User: The target is calmodulin-like protein 4.

Target sequence: QAKFLSQDQINEYKECFSLYDKQQRGKIKATDLMVTMRCLGASPTPGEVQRHLQTHGIDRNGELDFSTFLTIMHMQIKQEDPKKEILLAMLMADKEKKGYIMASELRSKLMRLGEKLTHKEVDDLFREADIEPNGKVKYDEFIHKITLPTEDY

Starting minibinder sequence: MKKEILKLYRKARRIVRFFLKNKILSEDAPDLVLNAFIRLYLLYKSLDVSSPEEIKKKLKKLTDFLESILEEEEE

This is the structural model for those sequences.
Amino acid sequence: QAKFLSQDQINEYKECFSLYDKQQRGKIKATDLMVTMRCLGASPTPGEVQRHLQTHGIDRNGELDFSTFLTIMHMQIKQEDPKKEILLAMLMADKEKKGYIMASELRSKLMRLGEKLTHKEVDDLFREADIEPNGKVKYDEFIHKITLPTEDY
Amino acid sequence: MKKEILKLYRKARRIVRFFLKNKILSEDAPDLVLNAFIRLYLLYKSLDVSSPEEIKKKLKKLTDFLESILEEEEE
């Protein structure tokens, strides 16, 4: 379901858009679309940027106004769904493609690399997702039980 | 103050999304991407209940780690 942007979000987007609207004509160059989107925290690939431009009929030498930029940002943020990204990461980690992981193994993975989660943080996550300490964690069920907004601020 | 924290959060998220989409080939990369996304999820949920300084410290630490891995993958 598409969601309406808050006034605060629109103001933030306008501030960033204005940094690249050098001629103050209410437009930015197509070549500035990717960096402008990144200014606002999106991570479009070059292919995604090209697809956005094609969808709106903007060639590489063209420009886009703020209204079109808002539409593109909304669509990009919608497809950057955090829950789907977590699911994809779990599937990538599931080398045997079982569709689940034992809770003890998930705890070990979360506490092993990077910015390690504490035992309390894992306990809280398991409680939120109704994970039994010695049970199976099905990826689809896990994703549906965690409460993360599907869009950014 | 919340704006600064959200900028840090979005930066870290951008790097993890890059790793997810570019199929970083390290043996530990799948676990690293999962850990990073879960950490970001938890930090995002704690924005209103944890101290801003603690959140900023954790976000900078995560970002520094992700950037070190990104430097290793760039040629």
């Amino acid at each position: 379901q598409a969601k309406f942007l808050s006034q605060d979000q629109i103001n933030e987007y306008k501030e960033c858009f204005s940094l690249y609207d050098k001629q103050q004509r209410g437009k930015i160059k197509a070549t500035d679309l990717m960096v402008t989107m990144r200014c606002l925290g999106a991570s479009p690939t070059p292919g995604e940027v090209q697809r956005h431009l094609q969808t709106h009929g903007i060639d590489r030498n063209g420009e886009l106004d703020f209204s079109t930029f808002l539409t593109i940002m909304h669509m990009q943020i919608k497809q950057e769904d955090p829950k789907k990204e977590i699911l994809l990461a779990m599937l990538m980690a599931d080398k045997e493609k079982k569709g689940y992981i034992m809770a003890s193994e998930l705890r070990s993975k979360l506490m092993r690399l990077g910015e390690k989660l504490t035992h309390k943080e894992v306990d809280d996550l398991f409680r939120e997702a109704d994970i039994e300490p010695n049970g199976k964690v099905k990826y689809d069920e896990f994703i549906h039980k965690i409460t993360l907004p599907t869009e950014d601020y | 103050m919340k704006k600064e924290i959200l900028k840090l959060y979005r930066k870290a998220r951008r790097i993890v999304r890059f790793f997810l989409k570019n199929k970083i080939l390290s043996e530990d990369a799948p676990d690293l991407v999962l850990n990073a996304f879960i950490r970001l999820y938890l930090l995002y949920k704690s924005l209103d209940v944890s101290s801003p300084e603690e959140i900023k410290k954790k976000l900078k630490k995560l970002t520094d780690f992700l950037e070190s891995i990104l430097e290793e993958e760039e040629e």

Model: All structures here are predicted, and the binding outcomes are computed from them rather than measured.

User: What does F37D do to the binder?

Model: F37D ranks worse, so the starting design remains the running best. The binder's Phe37, in helix 2, rests against target Glu85, whereas the aspartate version cannot be placed reliably on the target. Replacing an aromatic ring with a negative charge beside a glutamate plausibly costs packing and adds repulsion.

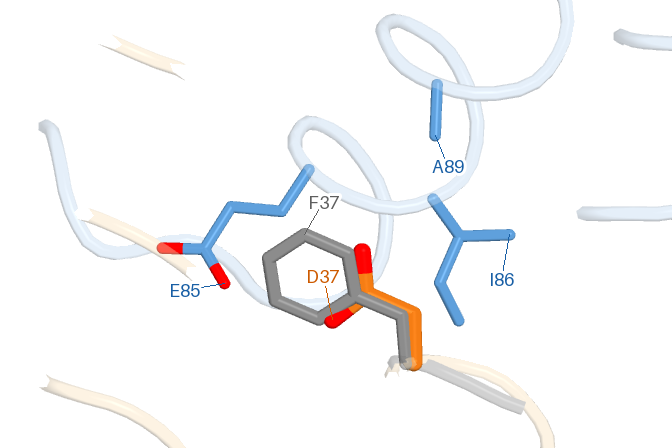
F37D, with the old side chain in gray, the new one in orange, and target Glu85, Ile86 and Ala89 in blue. Only one of the repeated predictions is pictured each time, with dashes for its possible hydrogen bonds; some don't hold up in repeat predictions, and the text doesn't count them.

User: What about K21E together with P30G?

Model: This pair ranks far better and becomes the running best. In binder helix 1, Lys21 forms a salt bridge with target Glu48; Glu21 instead hydrogen-bonds to Thr45 and touches Gly47, despite the nearby like charge. In helix 2, Pro30 lies against target Met92 and Ala93, which Gly30 only grazes. Binder Leu6 and Tyr9 also gain contacts with target Leu148, suggesting that the binder settles differently. Neither mutation can take the credit alone.

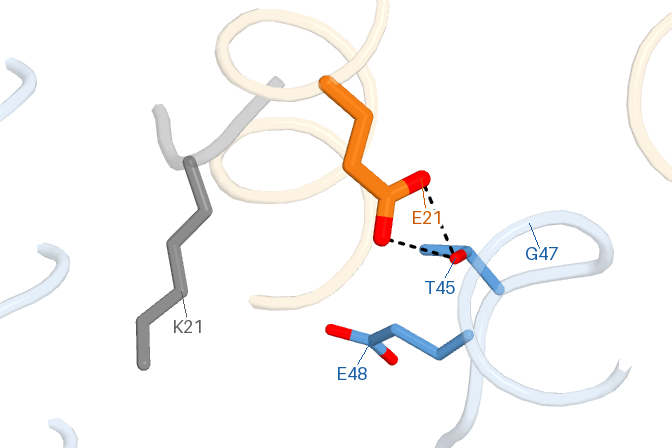
K21E near target Thr45, Gly47 and Glu48, with the old binder laid onto the new pose.

User: How does R39N fare?

Model: R39N ranks about the same and is not kept. The binder's Arg39, in helix 2, hydrogen-bonds to the target backbone at Leu110, Leu113 and Glu115. The shorter asparagine retains only the Glu115 bond, while binder Asn35 gains one to the same residue, which may compensate.

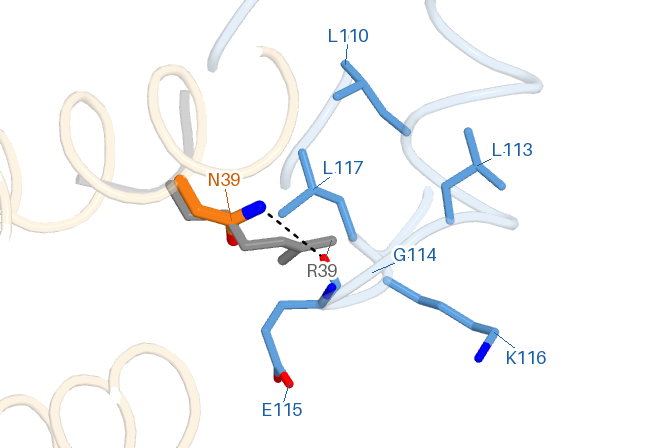
R39N beside target Leu110, Leu113, Glu115 and Leu117.

User: And F37Y?

Model: F37Y is predicted to weaken binding greatly and is dropped. In the running best, binder Phe37 sits against target Ile86 and Ala89, but tyrosine keeps only Ile86. The added hydroxyl probably fits poorly in this nonpolar spot.

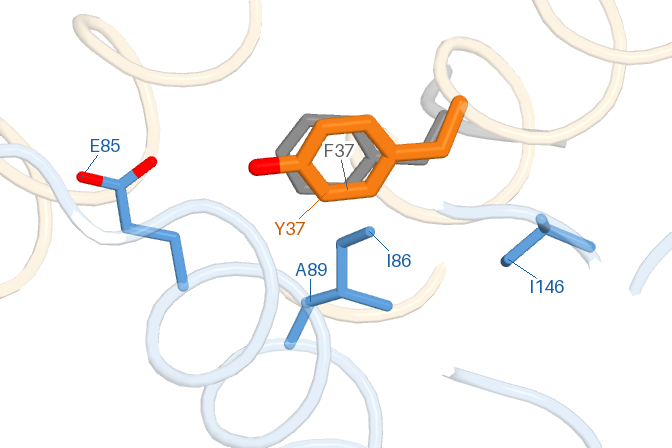
F37Y among target Glu85, Ile86, Ala89 and Ile146.

User: What happens with E21F?

Model: E21F comes out far behind in the prediction, so Glu21 stays. Phenylalanine cannot make the glutamate's hydrogen bond to target Thr45 and finds no lasting contact of its own. Binder Arg14 also loses contacts with target Arg38 and Ser43, so the disturbance seems to spread along helix 1.

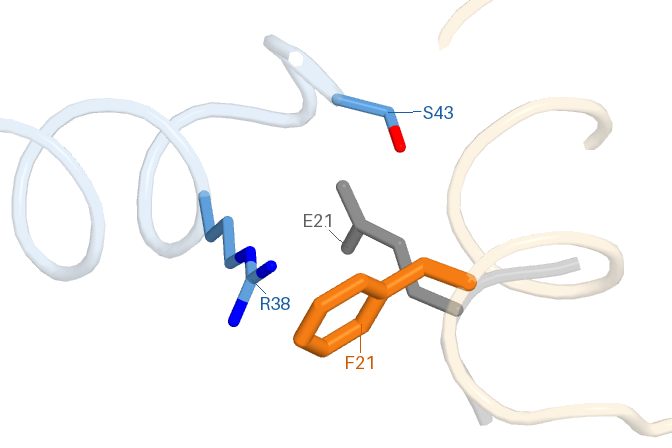
E21F with target Arg38 and Ser43, the old binder superimposed on the new pose.

User: How do Y41F and E73K do together?

Model: They leave predicted binding about level, and neither is carried forward. In helix 2, binder Tyr41 hydrogen-bonds to target Glu128. Phenylalanine gives up that bond but still lies against Leu125 and Ile146, suggesting that the hydroxyl is dispensable. Binder position 73, in a loop, makes no persistent target contact with either side chain.

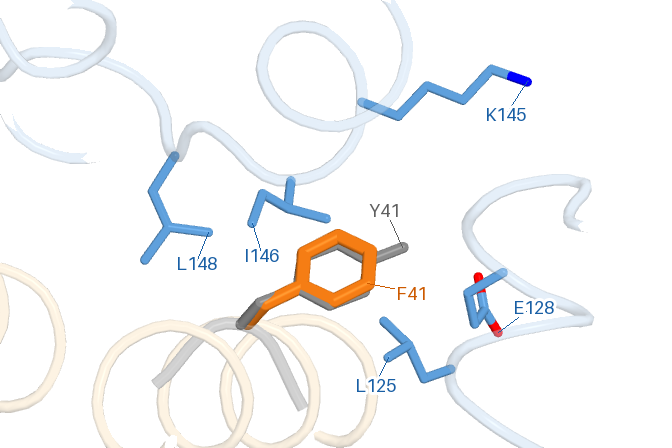
Y41F with target Leu125, Glu128, Lys145, Ile146 and Leu148.

User: What about L20F with F37W?

Model: That design is a much poorer predicted binder and is set aside. In helix 1, binder Leu20 only brushes target Leu88, while Phe20 presses against both Leu88 and Met92. Binder Trp37 keeps target Ile86 but loses Ala89, as tyrosine does. The bulky tryptophan is therefore the likelier culprit, though the mutations are not separated.

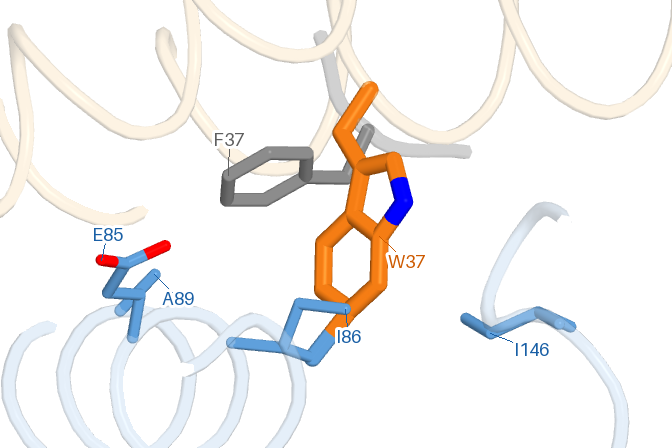
F37W among target Glu85, Ile86, Ala89 and Ile146.

User: What does R17Y do?

Model: R17Y is expected to hurt badly, so Arg17 stays. From binder helix 1, this arginine forms salt bridges with target Glu48, Glu80 and Glu85 and hydrogen-bonds to the Ser43 backbone. Tyrosine touches Thr45 and hydrogen-bonds to Glu85, but a neutral ring is probably a poor substitute for a positive charge within this acidic cluster.

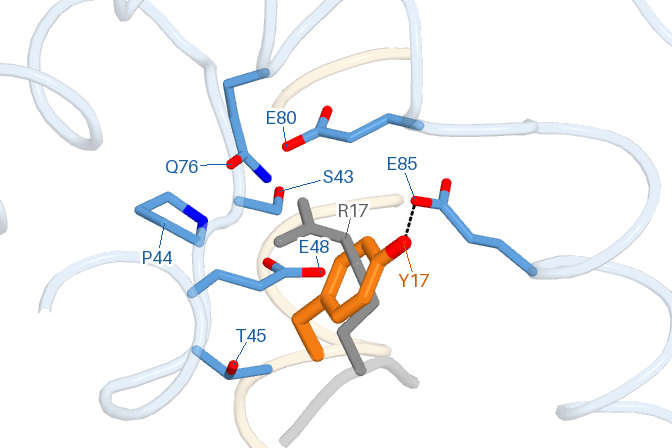
R17Y with target Ser43, Thr45, Glu48, Glu80 and Glu85.

User: And R14D?

Model: R14D ranks far worse and is discarded. In helix 1, binder Arg14 sits near the like charge of target Arg38, yet it hydrogen-bonds to Ser43 and lies along Pro44 and Thr45. Aspartate gains a salt bridge to Arg38 but loses those loop contacts. Reaching the loop appears to matter more than matching the neighboring charge.

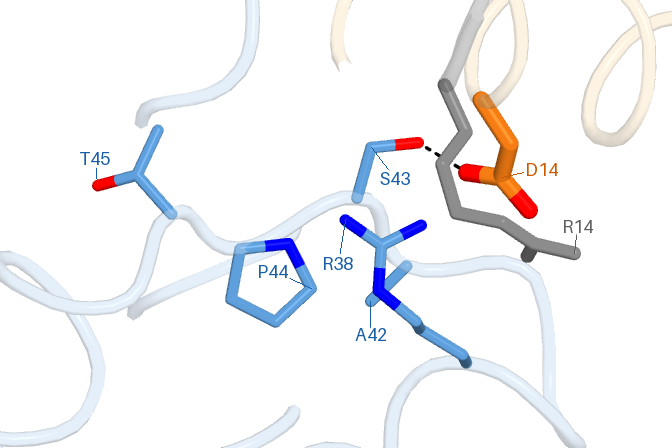
R14D beside target Arg38, Ser43, Pro44 and Thr45.

User: How does F19P combined with E21R fare?

Model: The combination falls far behind in the prediction, and neither mutation is kept. Binder Phe19 touches target Met92, whereas proline has no stable contact and may distort helix 1. Binder Arg21 still touches target Thr45 but hydrogen-bonds to the Pro44 backbone instead. Either mutation, or both, could be responsible.

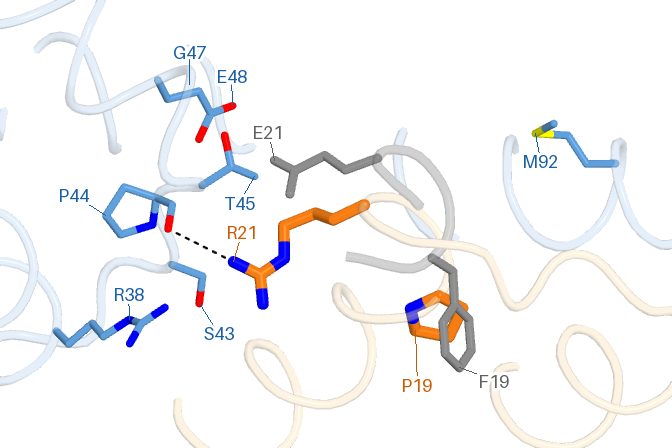
F19P and E21R with target Pro44, Thr45, Glu48 and Met92.

User: What about G30F?

Model: G30F is predicted to weaken binding sharply, so Gly30 remains. The binder's glycine only skims target Ala89, Met92 and Ala93. Phenylalanine leans on Ala89, while over in helix 1, binder Arg14 loses target Ser43 and Pro44. A large ring here may push the binder out of its preferred seating.

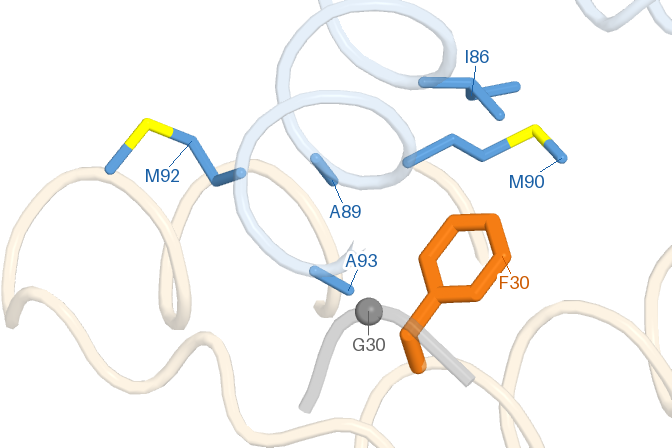
G30F near target Ala89, Met92 and Ala93.

User: What happens with L6F?

Model: L6F ranks better and joins K21E and P30G in the running best. Early in helix 1, binder Leu6 contacts target Leu148 and Glu151. Phenylalanine keeps both and adds Pro149, so its broader face probably covers this loop more fully. Binder Glu21 also gains a salt bridge with target Arg51.

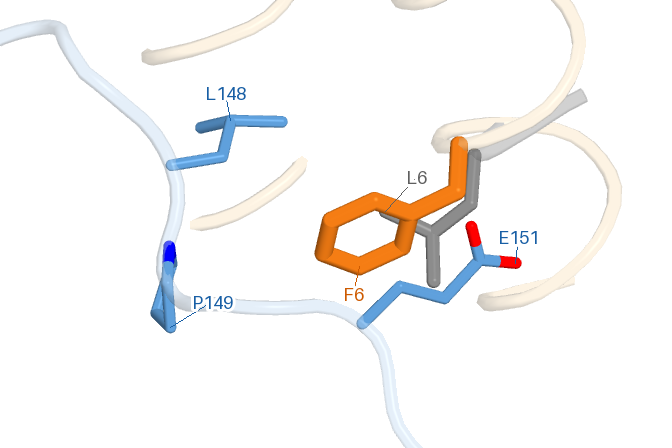
L6F beside target Leu148, Pro149 and Glu151.

User: And L20Y?

Model: L20Y comes out ahead in the prediction and is added to the running best. Both leucine and tyrosine at binder position 20 rest against target Leu88, so the contacts do not explain the gain. It does suggest that a ring is acceptable here, which fits with Trp37 being the problem in the L20F and F37W design.

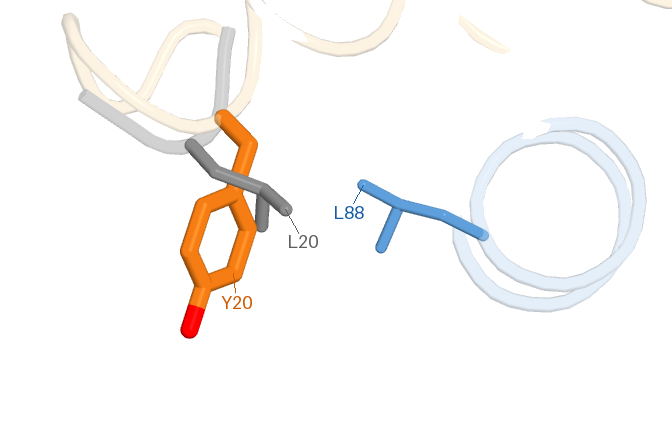
L20Y next to target Leu88.

User: How do E27Q and R39K do together?

Model: The ranking is essentially unchanged, and neither is adopted. In helix 2, binder Gln27 trades the glutamate's salt bridge with target Lys109 for a hydrogen bond to the Ala93 backbone. Binder Lys39, like arginine, bonds to the target's Glu115 backbone and touches Leu117, and it adds a backbone bond at Leu113. These polar exchanges may roughly balance.

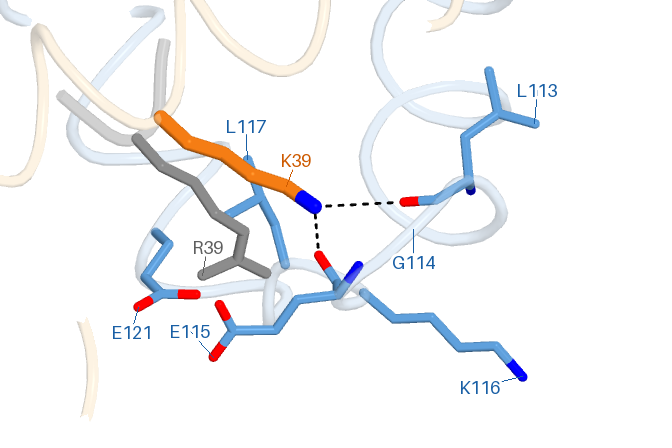
R39K with target Leu113, Glu115, Leu117 and Glu121.

User: What does N35V do?

Model: N35V makes little difference to predicted binding, so the running best stands. Binder Asn35, in helix 2, is only in glancing contact with target Leu110 and Leu113. Valine sits more firmly against Leu113, but that nonpolar contact apparently brings no net benefit.

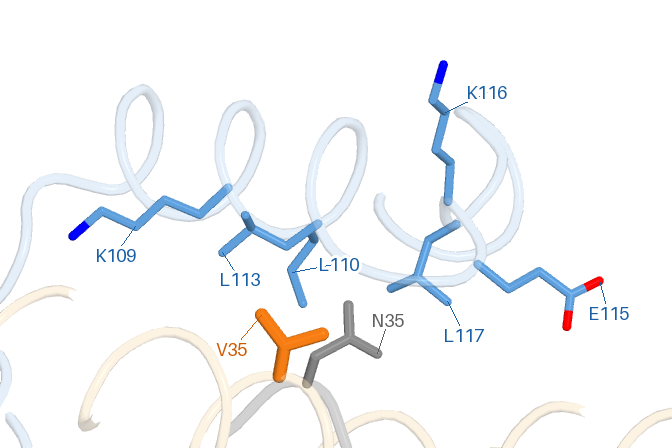
N35V near target Lys109, Leu110 and Leu113.

User: What about F18Y?

Model: F18Y ranks about level with the running best and is left out. Either ring at this position in binder helix 1 merely brushes target Thr45, so the hydroxyl probably has little to engage.

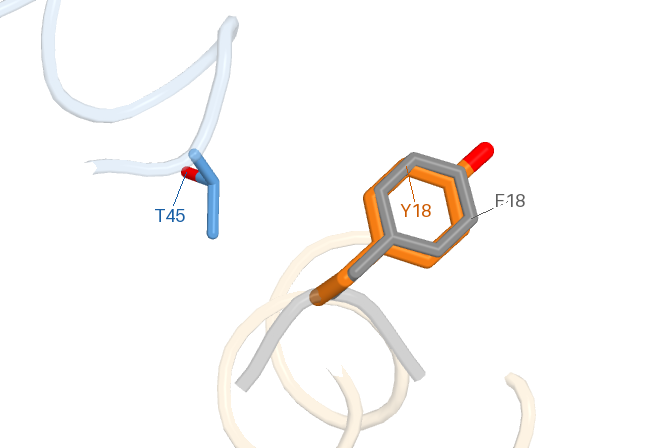
F18Y next to target Thr45.

User: How does R14Q fare?

Model: R14Q gives a poorer predicted binder, so Arg14 is retained. Glutamine removes the like charge near target Arg38, touches Ser43 and hydrogen-bonds to the Pro44 backbone. However, it loses the Ser43 hydrogen bond and the Thr45 contact, and binder Arg10 lets go of target Ser43. As with aspartate, the shorter side chain seems to cover the loop less well.

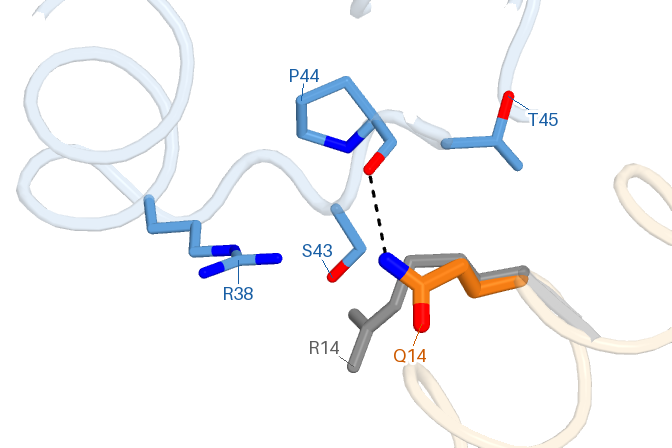
R14Q beside target Arg38, Ser43, Pro44 and Thr45.

User: And E27D with F37M?

Model: Together they are expected to hurt, and both are dropped. Binder Asp27 forms its salt bridge with target Lys95, where glutamate reaches Lys109. Binder Met37 keeps target Ile86 but loses Ala89. That loss echoes the tyrosine and tryptophan designs, although the cost cannot be assigned to one mutation.

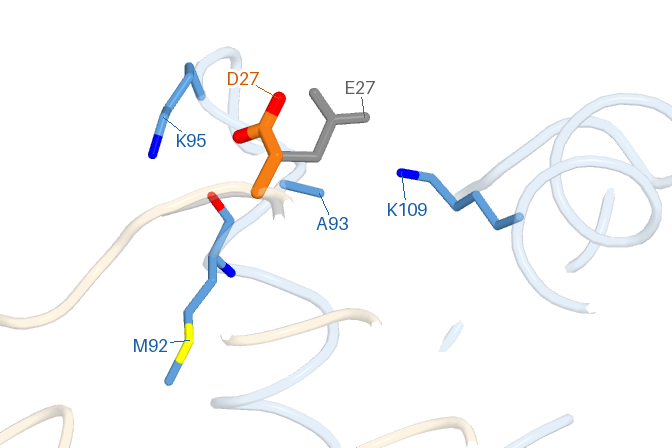
E27D with target Met92, Ala93, Lys95 and Lys109.

User: What happens with V16A?

Model: V16A ranks worse and is not kept. In helix 1, binder Val16 touches target Glu85 and Leu88, while alanine reaches only Glu85. Binder Phe37 also loses target Ala89, so trimming the valine may loosen the surrounding packing.

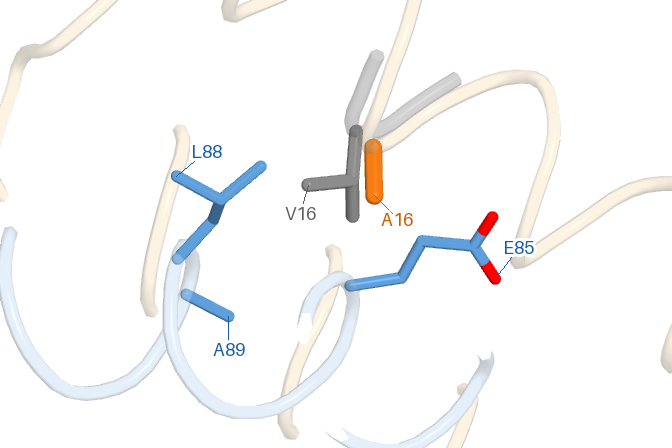
V16A near target Glu85, Leu88 and Ala89.

User: Which design is best overall?

Model: The design carrying L6F, L20Y, K21E and P30G is best. It ranks far better than the start, and its interface is predicted with confidence.

Its sequence is: MKKEIFKLYRKARRIVRFFYENKILSEDAGDLVLNAFIRLYLLYKSLDVSSPEEIKKKLKKLTDFLESILEEEEE

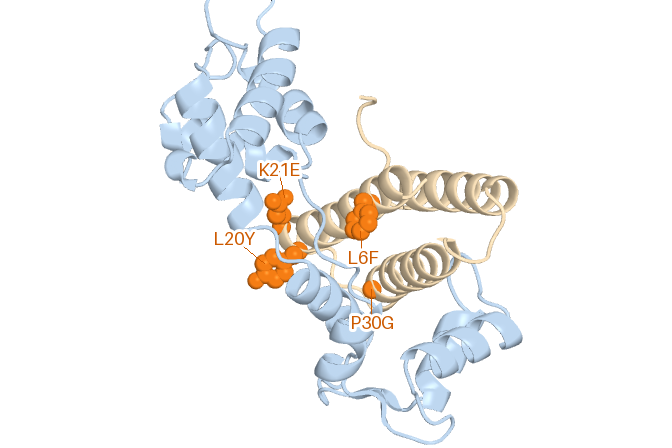
The whole final complex, with the target in pale blue, the binder in pale orange, and the L6F, L20Y, K21E and P30G side chains as orange spheres.

User: What does this target want from a binder?

Model: On binder helix 1, the predictions favor long, positive side chains at two places: Arg17 among target Glu48, Glu80 and Glu85, and Arg14 along the target loop from Ser43 to Thr45. Binder Glu21 supplies a polar partner for target Thr45 and Arg51. Aromatic rings are preferred to leucine at binder position 6, against target Leu148 and Pro149, and at position 20, which shares target Leu88 with binder Val16.

On helix 2, they favor Phe37 against target Ile86 and Ala89, and glycine over a bulky ring at position 30. Binder Leu34, Ile38 and Leu42 contact nonpolar target residues, but no design tests them. Positions 18, 35 and 39 tolerate the substitutions tried, and position 41 appears to accept tyrosine or phenylalanine.

The predictions argue against replacing binder Phe37 even with a similar residue, putting phenylalanine at 21 or 30, shrinking Val16, or giving up Arg17. They also disfavor exchanging Arg14 for a shorter side chain, even one whose charge looks better matched to the target.